Side-chain replacements in a minibinder against L-2-amino-thiazoline-4-carboxylic acid hydrolase

The target was the hydrolase from a candidate division Zixibacteria bacterium: MSYEDILKGATNAFTLHYAYINNVGQEIGIDKAEEISAEVCRMMGAMRGKTIKENADLEEFTPEAAAAAARGSIEEDFGIITKPVEEGPDRIVFECKNCPVYNGAYRAGMDPGSIEAQCRSAPIGYMEALVKELNPNLSYHLKRFRTSPDGTCEEEIVLG

The starting design was a 64-residue minibinder: MKLSLEELKKSDEFKEFLKQISNSPSQIFAVFHAIALTNDIDESISEKYFEGFIKLFKKFFKDD

Predicted structure:
């Protein structure tokens, strides 16, 4: 499957996902729907991170190794284009481009502020859980949120 | 659809559906979220919501 096919499919999947969250939120309240989504994201992120660690032949995931694994997983799974922009022993910052999460949510009718809030609670929670499975001393942060669908977000892995 | 979410998850049709999407992490992500979200909806109307999800899924991923 080509990179473009993965990205197109992921964008459609996230469009459907946010459309359903919004529908369910009308019934049970958006705060509750977002809480459920964040919990599922943490569970799925942890599962992905555990699989990565089990398949890796590493005693310890440094920030650099964890960032490479995290970036590789979202490129492979969701077609997100990533590019490192700061690399240090305790901190890795990378850009995310062509994000199907943003584009899917936007296509589902969410405004950019609502998308940012959702990303900070659920998709970032996925990544936090993933990197915590690799090394519990790591944390994951959304450093800068994109200003348009064709822009970039900056995301950060920090030791300690 | 007249099946409860629990009965749907056990049905042969749903198992085949999961097989069809097993190589798509994004589709699996959406389906698992939908199941979790639907479990918190009142049982009397949860079928309606999940059927709506399936209808939208077919719209985006149907290969005619």
């Amino acid at each position: 499957m080509s990179y473009e096919d993965i990205l197109k499919g992921a964008t459609n999947a996230f469009t459907l996902h946010y459309a359903y969250i919004n529908n369910v939120g009308q019934e049970i309240g958006i705060d509750k729907a977002e809480e459920i989504s964040a919990e599922v994201c943490r569970m799925m992120g942890a599962m992905r991170g555990k699989t990565i660690k089990e398949n890796a032949d590493l005693e310890e995931f440094t920030p650099e190794a964890a960032a490479a694994a995290a970036r590789g997983s979202i490129e492979e799974d969701f077609g997100i284009i990533t590019k490192p922009v700061e690399e240090g022993p305790d901190r890795i910052v990378f850009e995310c481009k062509n994000c199907p999460v943003y584009n899917g949510a936007y296509r589902a009718g969410m405004d950019p502020g609502s998308i940012e809030a959702q990303c900070r609670s659920a998709p970032i929670g996925y990544m936090e859980a993933l990197v915590k499975e690799l090394n519990p001393n790591l944390s994951y942060h959304l450093k800068r949120f994109r200003t348009s669908p064709d822009g970039t977000c900056e995301e950060e892995i920090v030791l300690g | 659809m007249k099946l409860s979410l629990e009965e749907l998850k056990k049905s042969d049709e749903f198992k085949e559906f999961l097989k069809q999407i097993s190589n798509s992490p994004s589709q699996i992500f959406a389906v698992f979220h939908a199941i979790a979200l639907t479990n918190d909806i009142d049982e009397s109307i949860s079928e309606k919501y999940f059927e709506g999800f399936i209808k939208l899924f077919k719209k985006f991923f149907k290969d005619d």

The site was a helical surface of the target, where Leu16, Tyr20, Val24, Ile36, Met44 and Phe78 offered hydrophobic contact alongside polar His17 and Ser37 and charged Glu27 and Lys32. The binder met it with its third and fourth helices and the loop between them. All structures and binding effects described here, however reasonable, were computed rather than measured. Each mutant was made from, and compared with, the best design up to that point, called the working design.

Lysine in place of Phe53 and valine in place of Phe61, both in the fourth helix, gave a large predicted loss, and no reliable complex was modelled. Phe53 had rested against target Leu16 and Tyr20, and Phe61 against target Gly9, Asn12 and Ala13. Either a charge on the hydrophobic patch or valine's shorter reach could have been responsible.

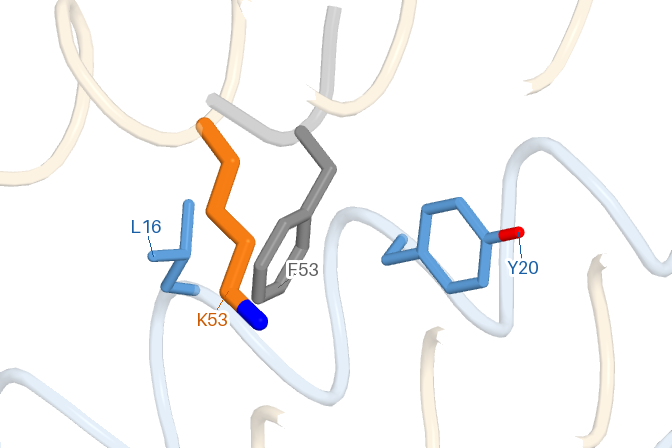
Lysine in place of Phe53 near target Leu16 and Tyr20, with the old side chain gray, the new one orange and target residues blue. The close-ups each come from a single predicted structure, whose polar contacts are dashed; some don't hold up in repeat predictions, and the text doesn't count them.

With asparagine in place of third-helix His33, the binder was predicted to bind more weakly. Histidine had touched target His17, Ser37 and Val40, hydrogen bonding to both the side chain and backbone of Ser37. Asparagine kept these neighbours but exchanged the backbone bond for one to His17, perhaps a poor trade in this setting.

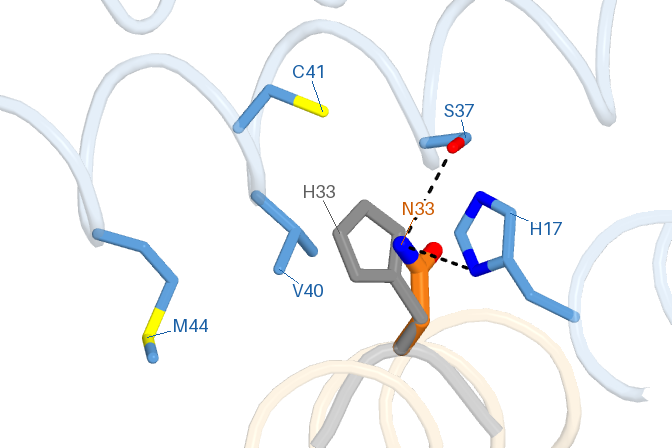
Asparagine in place of His33, with target His17, Ser37 and Val40.

A mutant carrying valine in place of Ile28 and leucine in place of Phe61 was expected to be a much weaker binder. Its position on the target was uncertain. Third-helix Ile28 had only grazed target Met44, whereas Phe61 had covered target Gly9, Asn12 and Ala13, a shallow surface that may suit a flat ring. The two effects could not be separated.

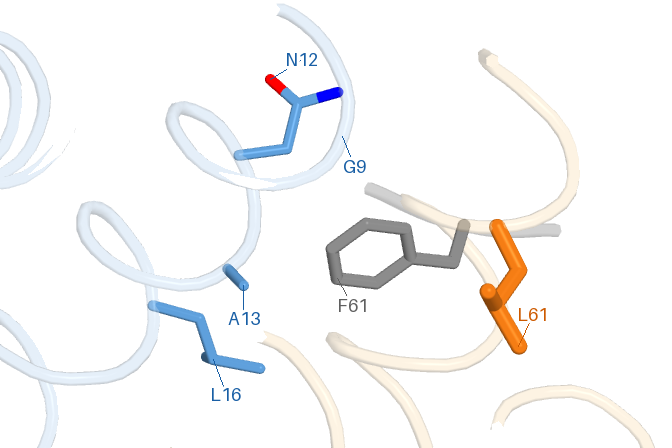
Leucine in place of Phe61, beside target Gly9, Asn12 and Ala13.

Methionine in place of fourth-helix Phe57 was predicted to be damaging. Both side chains lay against target Leu16, so the contacts alone did not explain the loss, although a flexible chain may cover leucine less well than a rigid ring.

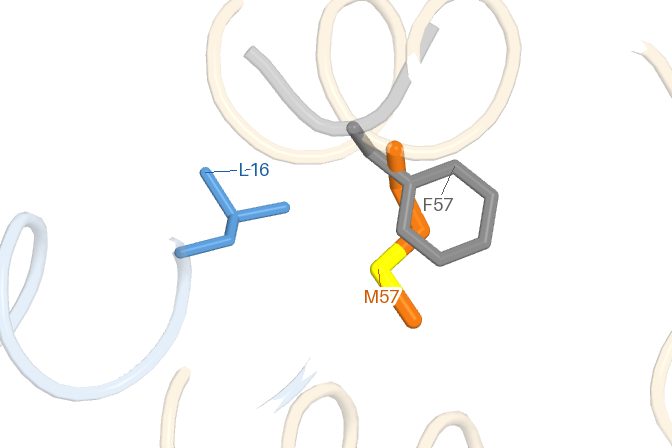
Methionine in place of Phe57, next to target Leu16.

Alanine in place of Ser26, together with lysine in place of Tyr49, brought a predicted loss. In the third helix, alanine preserved serine's contacts with target Ala10 and Phe78. In the fourth, Tyr49 had spanned target Tyr20, Asn23, Val24 and Glu27, hydrogen bonding to the last. Lysine formed a salt bridge with Glu27 and a hydrogen bond to Asn23, which may not have repaid the lost packing against Tyr20 and Val24.

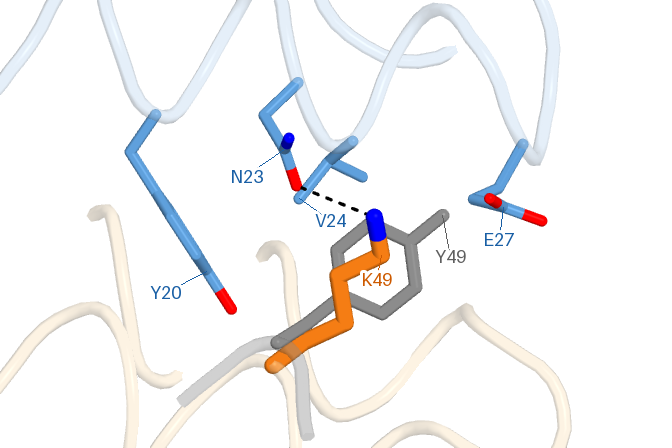
Lysine in place of Tyr49, with target Tyr20, Asn23, Val24 and Glu27.

Tyrosine in place of third-helix Phe29 was predicted to be severely damaging, leaving no dependable model of the complex. Phenylalanine had nestled among target Phe14, His17, Cys41, Met44 and Tyr126. This largely nonpolar pocket probably lacked room or a hydrogen-bonding partner for the added hydroxyl.

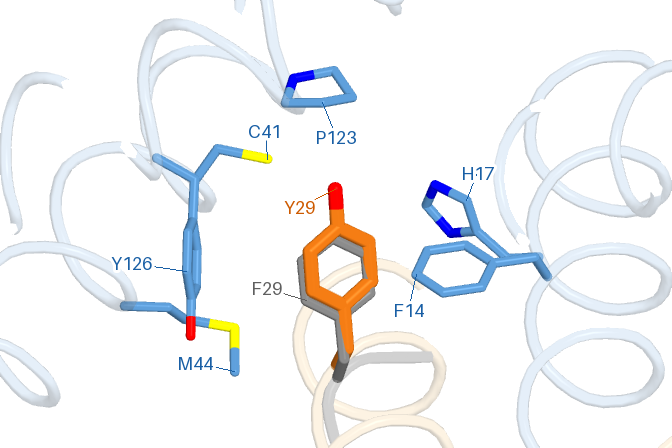
Tyrosine in place of Phe29, among target Phe14, His17, Cys41, Met44 and Tyr126.

The mutant with lysine in place of third-helix Ala34 was predicted to bind far more weakly and could not be placed reliably. Alanine's methyl group had sat against target Tyr20, where there was presumably little space for a long, charged side chain.

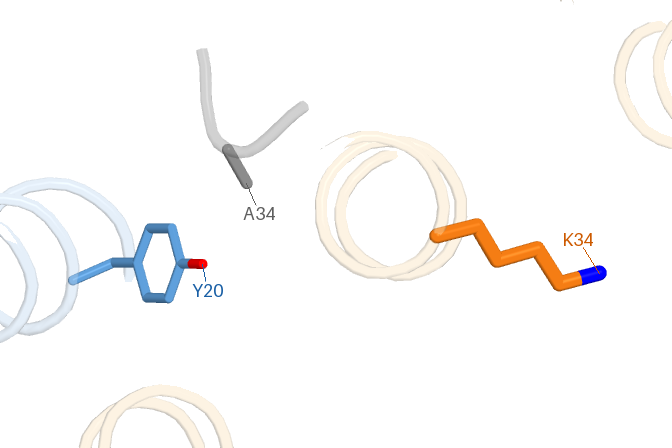
Lysine in place of Ala34 near target Tyr20, with the mutant superimposed on the earlier design's pose.

Histidine in place of Tyr49 produced a large predicted loss, with no convincing bound arrangement. Its smaller, more polar ring may have been unable to cover target Tyr20 and Val24 while also reaching Glu27, as tyrosine had.

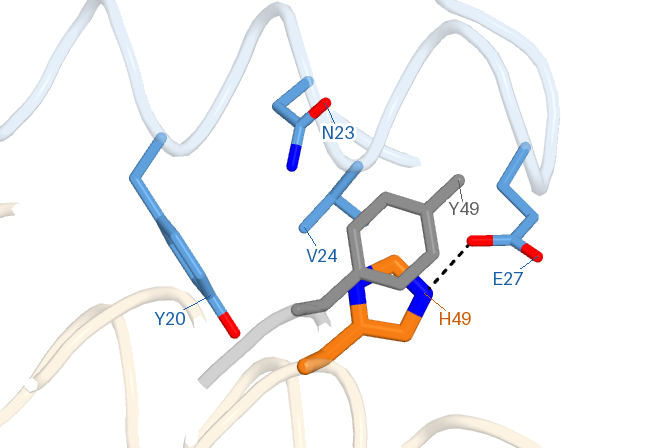
Histidine in place of Tyr49, beside target Tyr20, Val24 and Glu27.

Phenylalanine in place of Leu37 and tyrosine in place of Phe61 were together predicted to be highly damaging, and the binding geometry was unresolved. Third-helix Leu37 had fitted among target Tyr20, Ile21, Val24, Ala33 and Ile36. A ring might have crowded that hydrophobic hollow, though the new hydroxyl at binder position 61 could also have contributed.

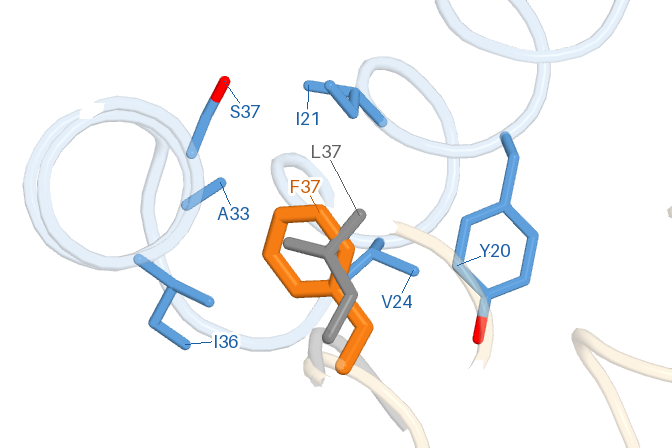
Phenylalanine in place of Leu37, among target Tyr20, Ile21, Val24, Ala33 and Ile36.

With alanine in place of Thr38 and tryptophan in place of Tyr49, the design was expected to be a far weaker binder. No trustworthy complex emerged. The replacements removed hydroxyl groups from residues that had hydrogen bonded to the target, third-helix Thr38 to Tyr20 and Tyr49 to Glu27, and tryptophan's bulk may have added to the cost.

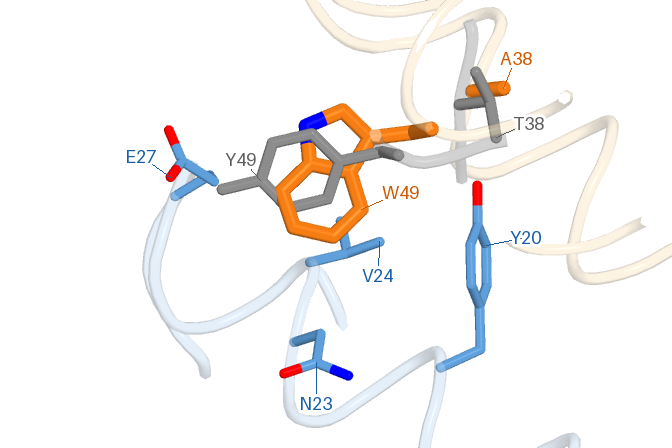
Tryptophan in place of Tyr49 and alanine in place of Thr38, with target Tyr20, Asn23, Val24 and Glu27.

Glutamate in place of Asp40, at the end of the third helix, gave a predicted gain, and this mutant became the working design. Aspartate had touched target Ile36 and formed a salt bridge with target Lys32, while glutamate kept only the Ile36 contact. The contacts did not account for the gain, though an exposed salt bridge is often worth little and glutamate generally suits a helix better.

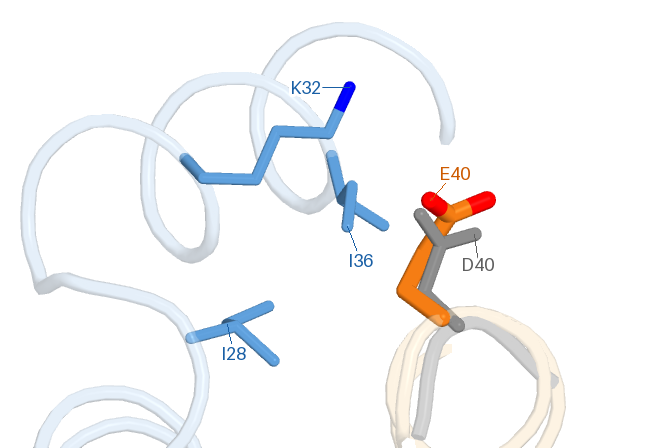
Glutamate in place of Asp40, near target Ile28, Lys32 and Ile36.

Serine in place of Ala30 and isoleucine in place of Ala34, both in the third helix, led to a large predicted loss. Ala30 had only brushed target Ala13 and His17, whereas serine hydrogen bonded to the Ala13 backbone and to His17. Isoleucine retained target Tyr20 and added His17. Elsewhere, binder Phe29 gained contact with target Tyr126, but His33 lost its bond to the target Ser37 backbone, and Tyr49 and Phe60 parted from target Val24 and Thr15, respectively. The added bulk may have shifted the binder's seating.

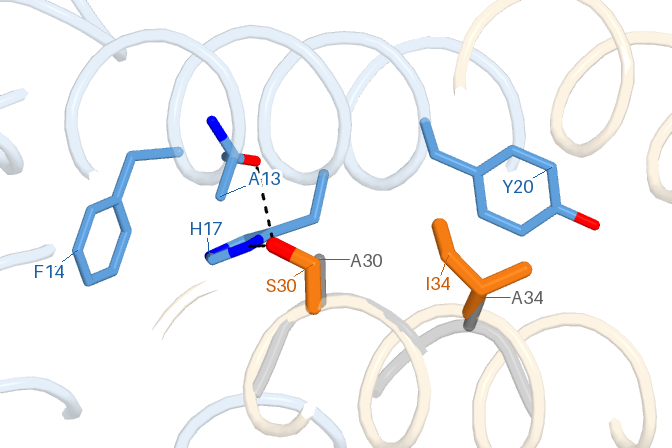
Serine in place of Ala30 and isoleucine in place of Ala34, with target Ala13, His17 and Tyr20.

A mutant combining glycine in place of Ala36 with arginine in place of Phe53 was predicted to bind much more weakly, and had no well-defined placement. Ala36 had scarcely reached target Ile36 and Val40, but glycine could have loosened the third helix. Arginine, like lysine earlier, would have brought a charge to target Leu16 and Tyr20.

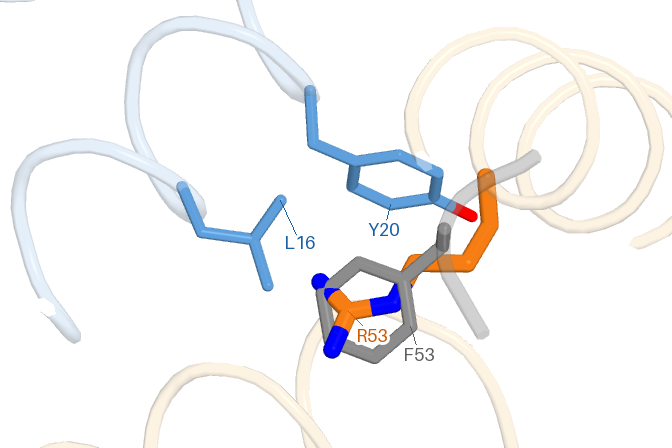
Arginine in place of Phe53, beside target Leu16 and Tyr20.

Serine in place of Ala36 was predicted to be tolerated, with essentially no change, and was not carried forward. Both residues made only glancing contact with target Ile36 and Val40, consistent with a peripheral position.

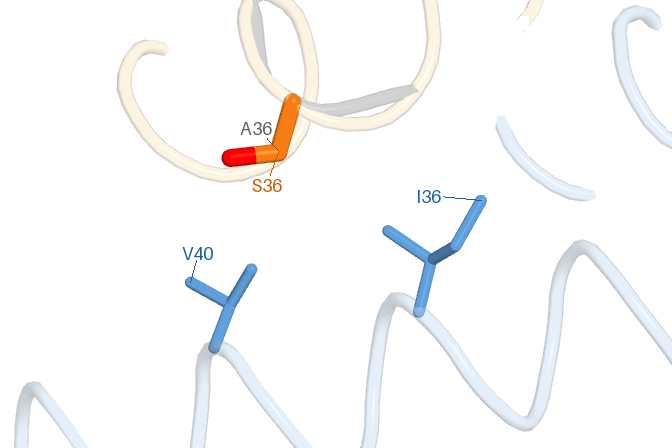
Serine in place of Ala36, near target Ile36 and Val40.

Asparagine in place of His33 and threonine in place of Phe60 were jointly predicted to be advantageous, and both entered the working design. Asparagine touched target His17 and Val40 and hydrogen bonded to Ser37, without histidine's backbone bond. In the fourth helix, threonine kept target Asn12 and exchanged Thr15 for Leu16, while binder Tyr49 lost target Val24. Asparagine alone had been unfavorable earlier, so the gain might reflect threonine, the pairing or the presence of Glu40.

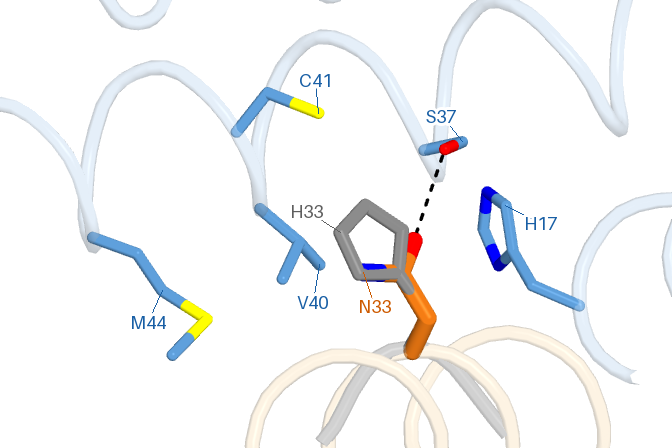
Asparagine in place of His33, among target His17, Ser37 and Val40.

With isoleucine in place of Phe29 and leucine in place of Ile41, the mutant was predicted to bind more tightly and became the working design. Ile29 gave up target Phe14, His17 and Cys41, kept Met44 and reached Phe78. In the loop, Leu41 retained target Val24 and added Glu27. Binder Ser26, Ala30 and Asn33 settled against target Phe14, His17 and Ser37, respectively, although Asn33 left Val40. The third helix may have sat closer, but neither replacement was tested alone.

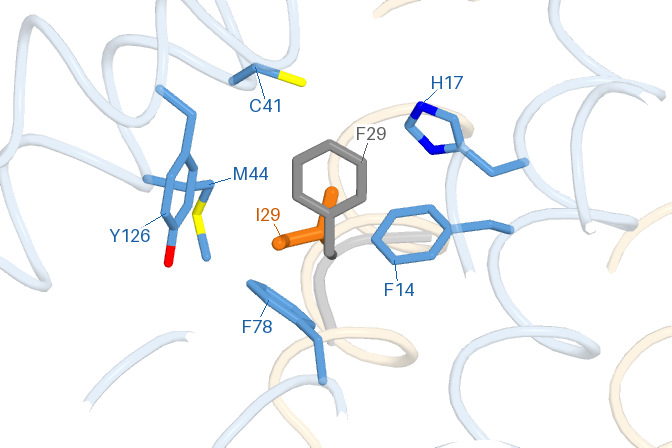
Isoleucine in place of Phe29, with target Phe14, His17, Met44 and Phe78.

This mutant, carrying Ile29, Asn33, Glu40, Leu41 and Thr60, was the best overall. Its interface was modelled with confidence, and it was predicted to bind far more tightly than the starting design.

Its sequence was: MKLSLEELKKSDEFKEFLKQISNSPSQIIAVFNAIALTNELDESISEKYFEGFIKLFKKTFKDD

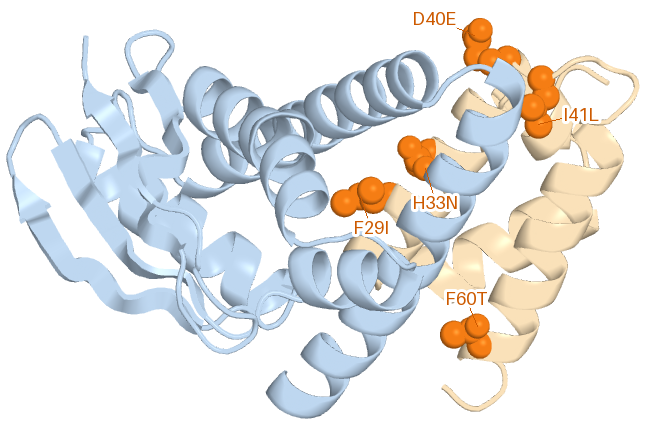
The whole final complex, with the target pale blue, the binder pale orange and side chains that differ from the start as orange spheres.

Overall, the predictions favored a close hydrophobic fit supported by a few hydrogen bonds. In the binder's third helix, this meant a nonpolar residue at position 29 against target Met44, small residues at 30 and 34, and leucine at 37 in the hollow around target Val24 and Ile36. Binder Asn33, Thr38 and Tyr49 supplied hydrogen bonds to target Ser37, Tyr20 and Glu27, respectively. In the fourth helix, the predictions favored tyrosine at 49, phenylalanines at 53 and 57 over target Leu16, and another at 61 near target Ala13, although 53 and 61 were varied only alongside other positions. Glutamate was preferred to aspartate at 40, while Asn33 with Thr60, and Ile29 with Leu41, were supported only as pairs. The predictions argued against tyrosine at 29, bulk at 34, positive charge at 53 and replacing Tyr49, and suggested that extra polar contacts need not help when existing packing is lost.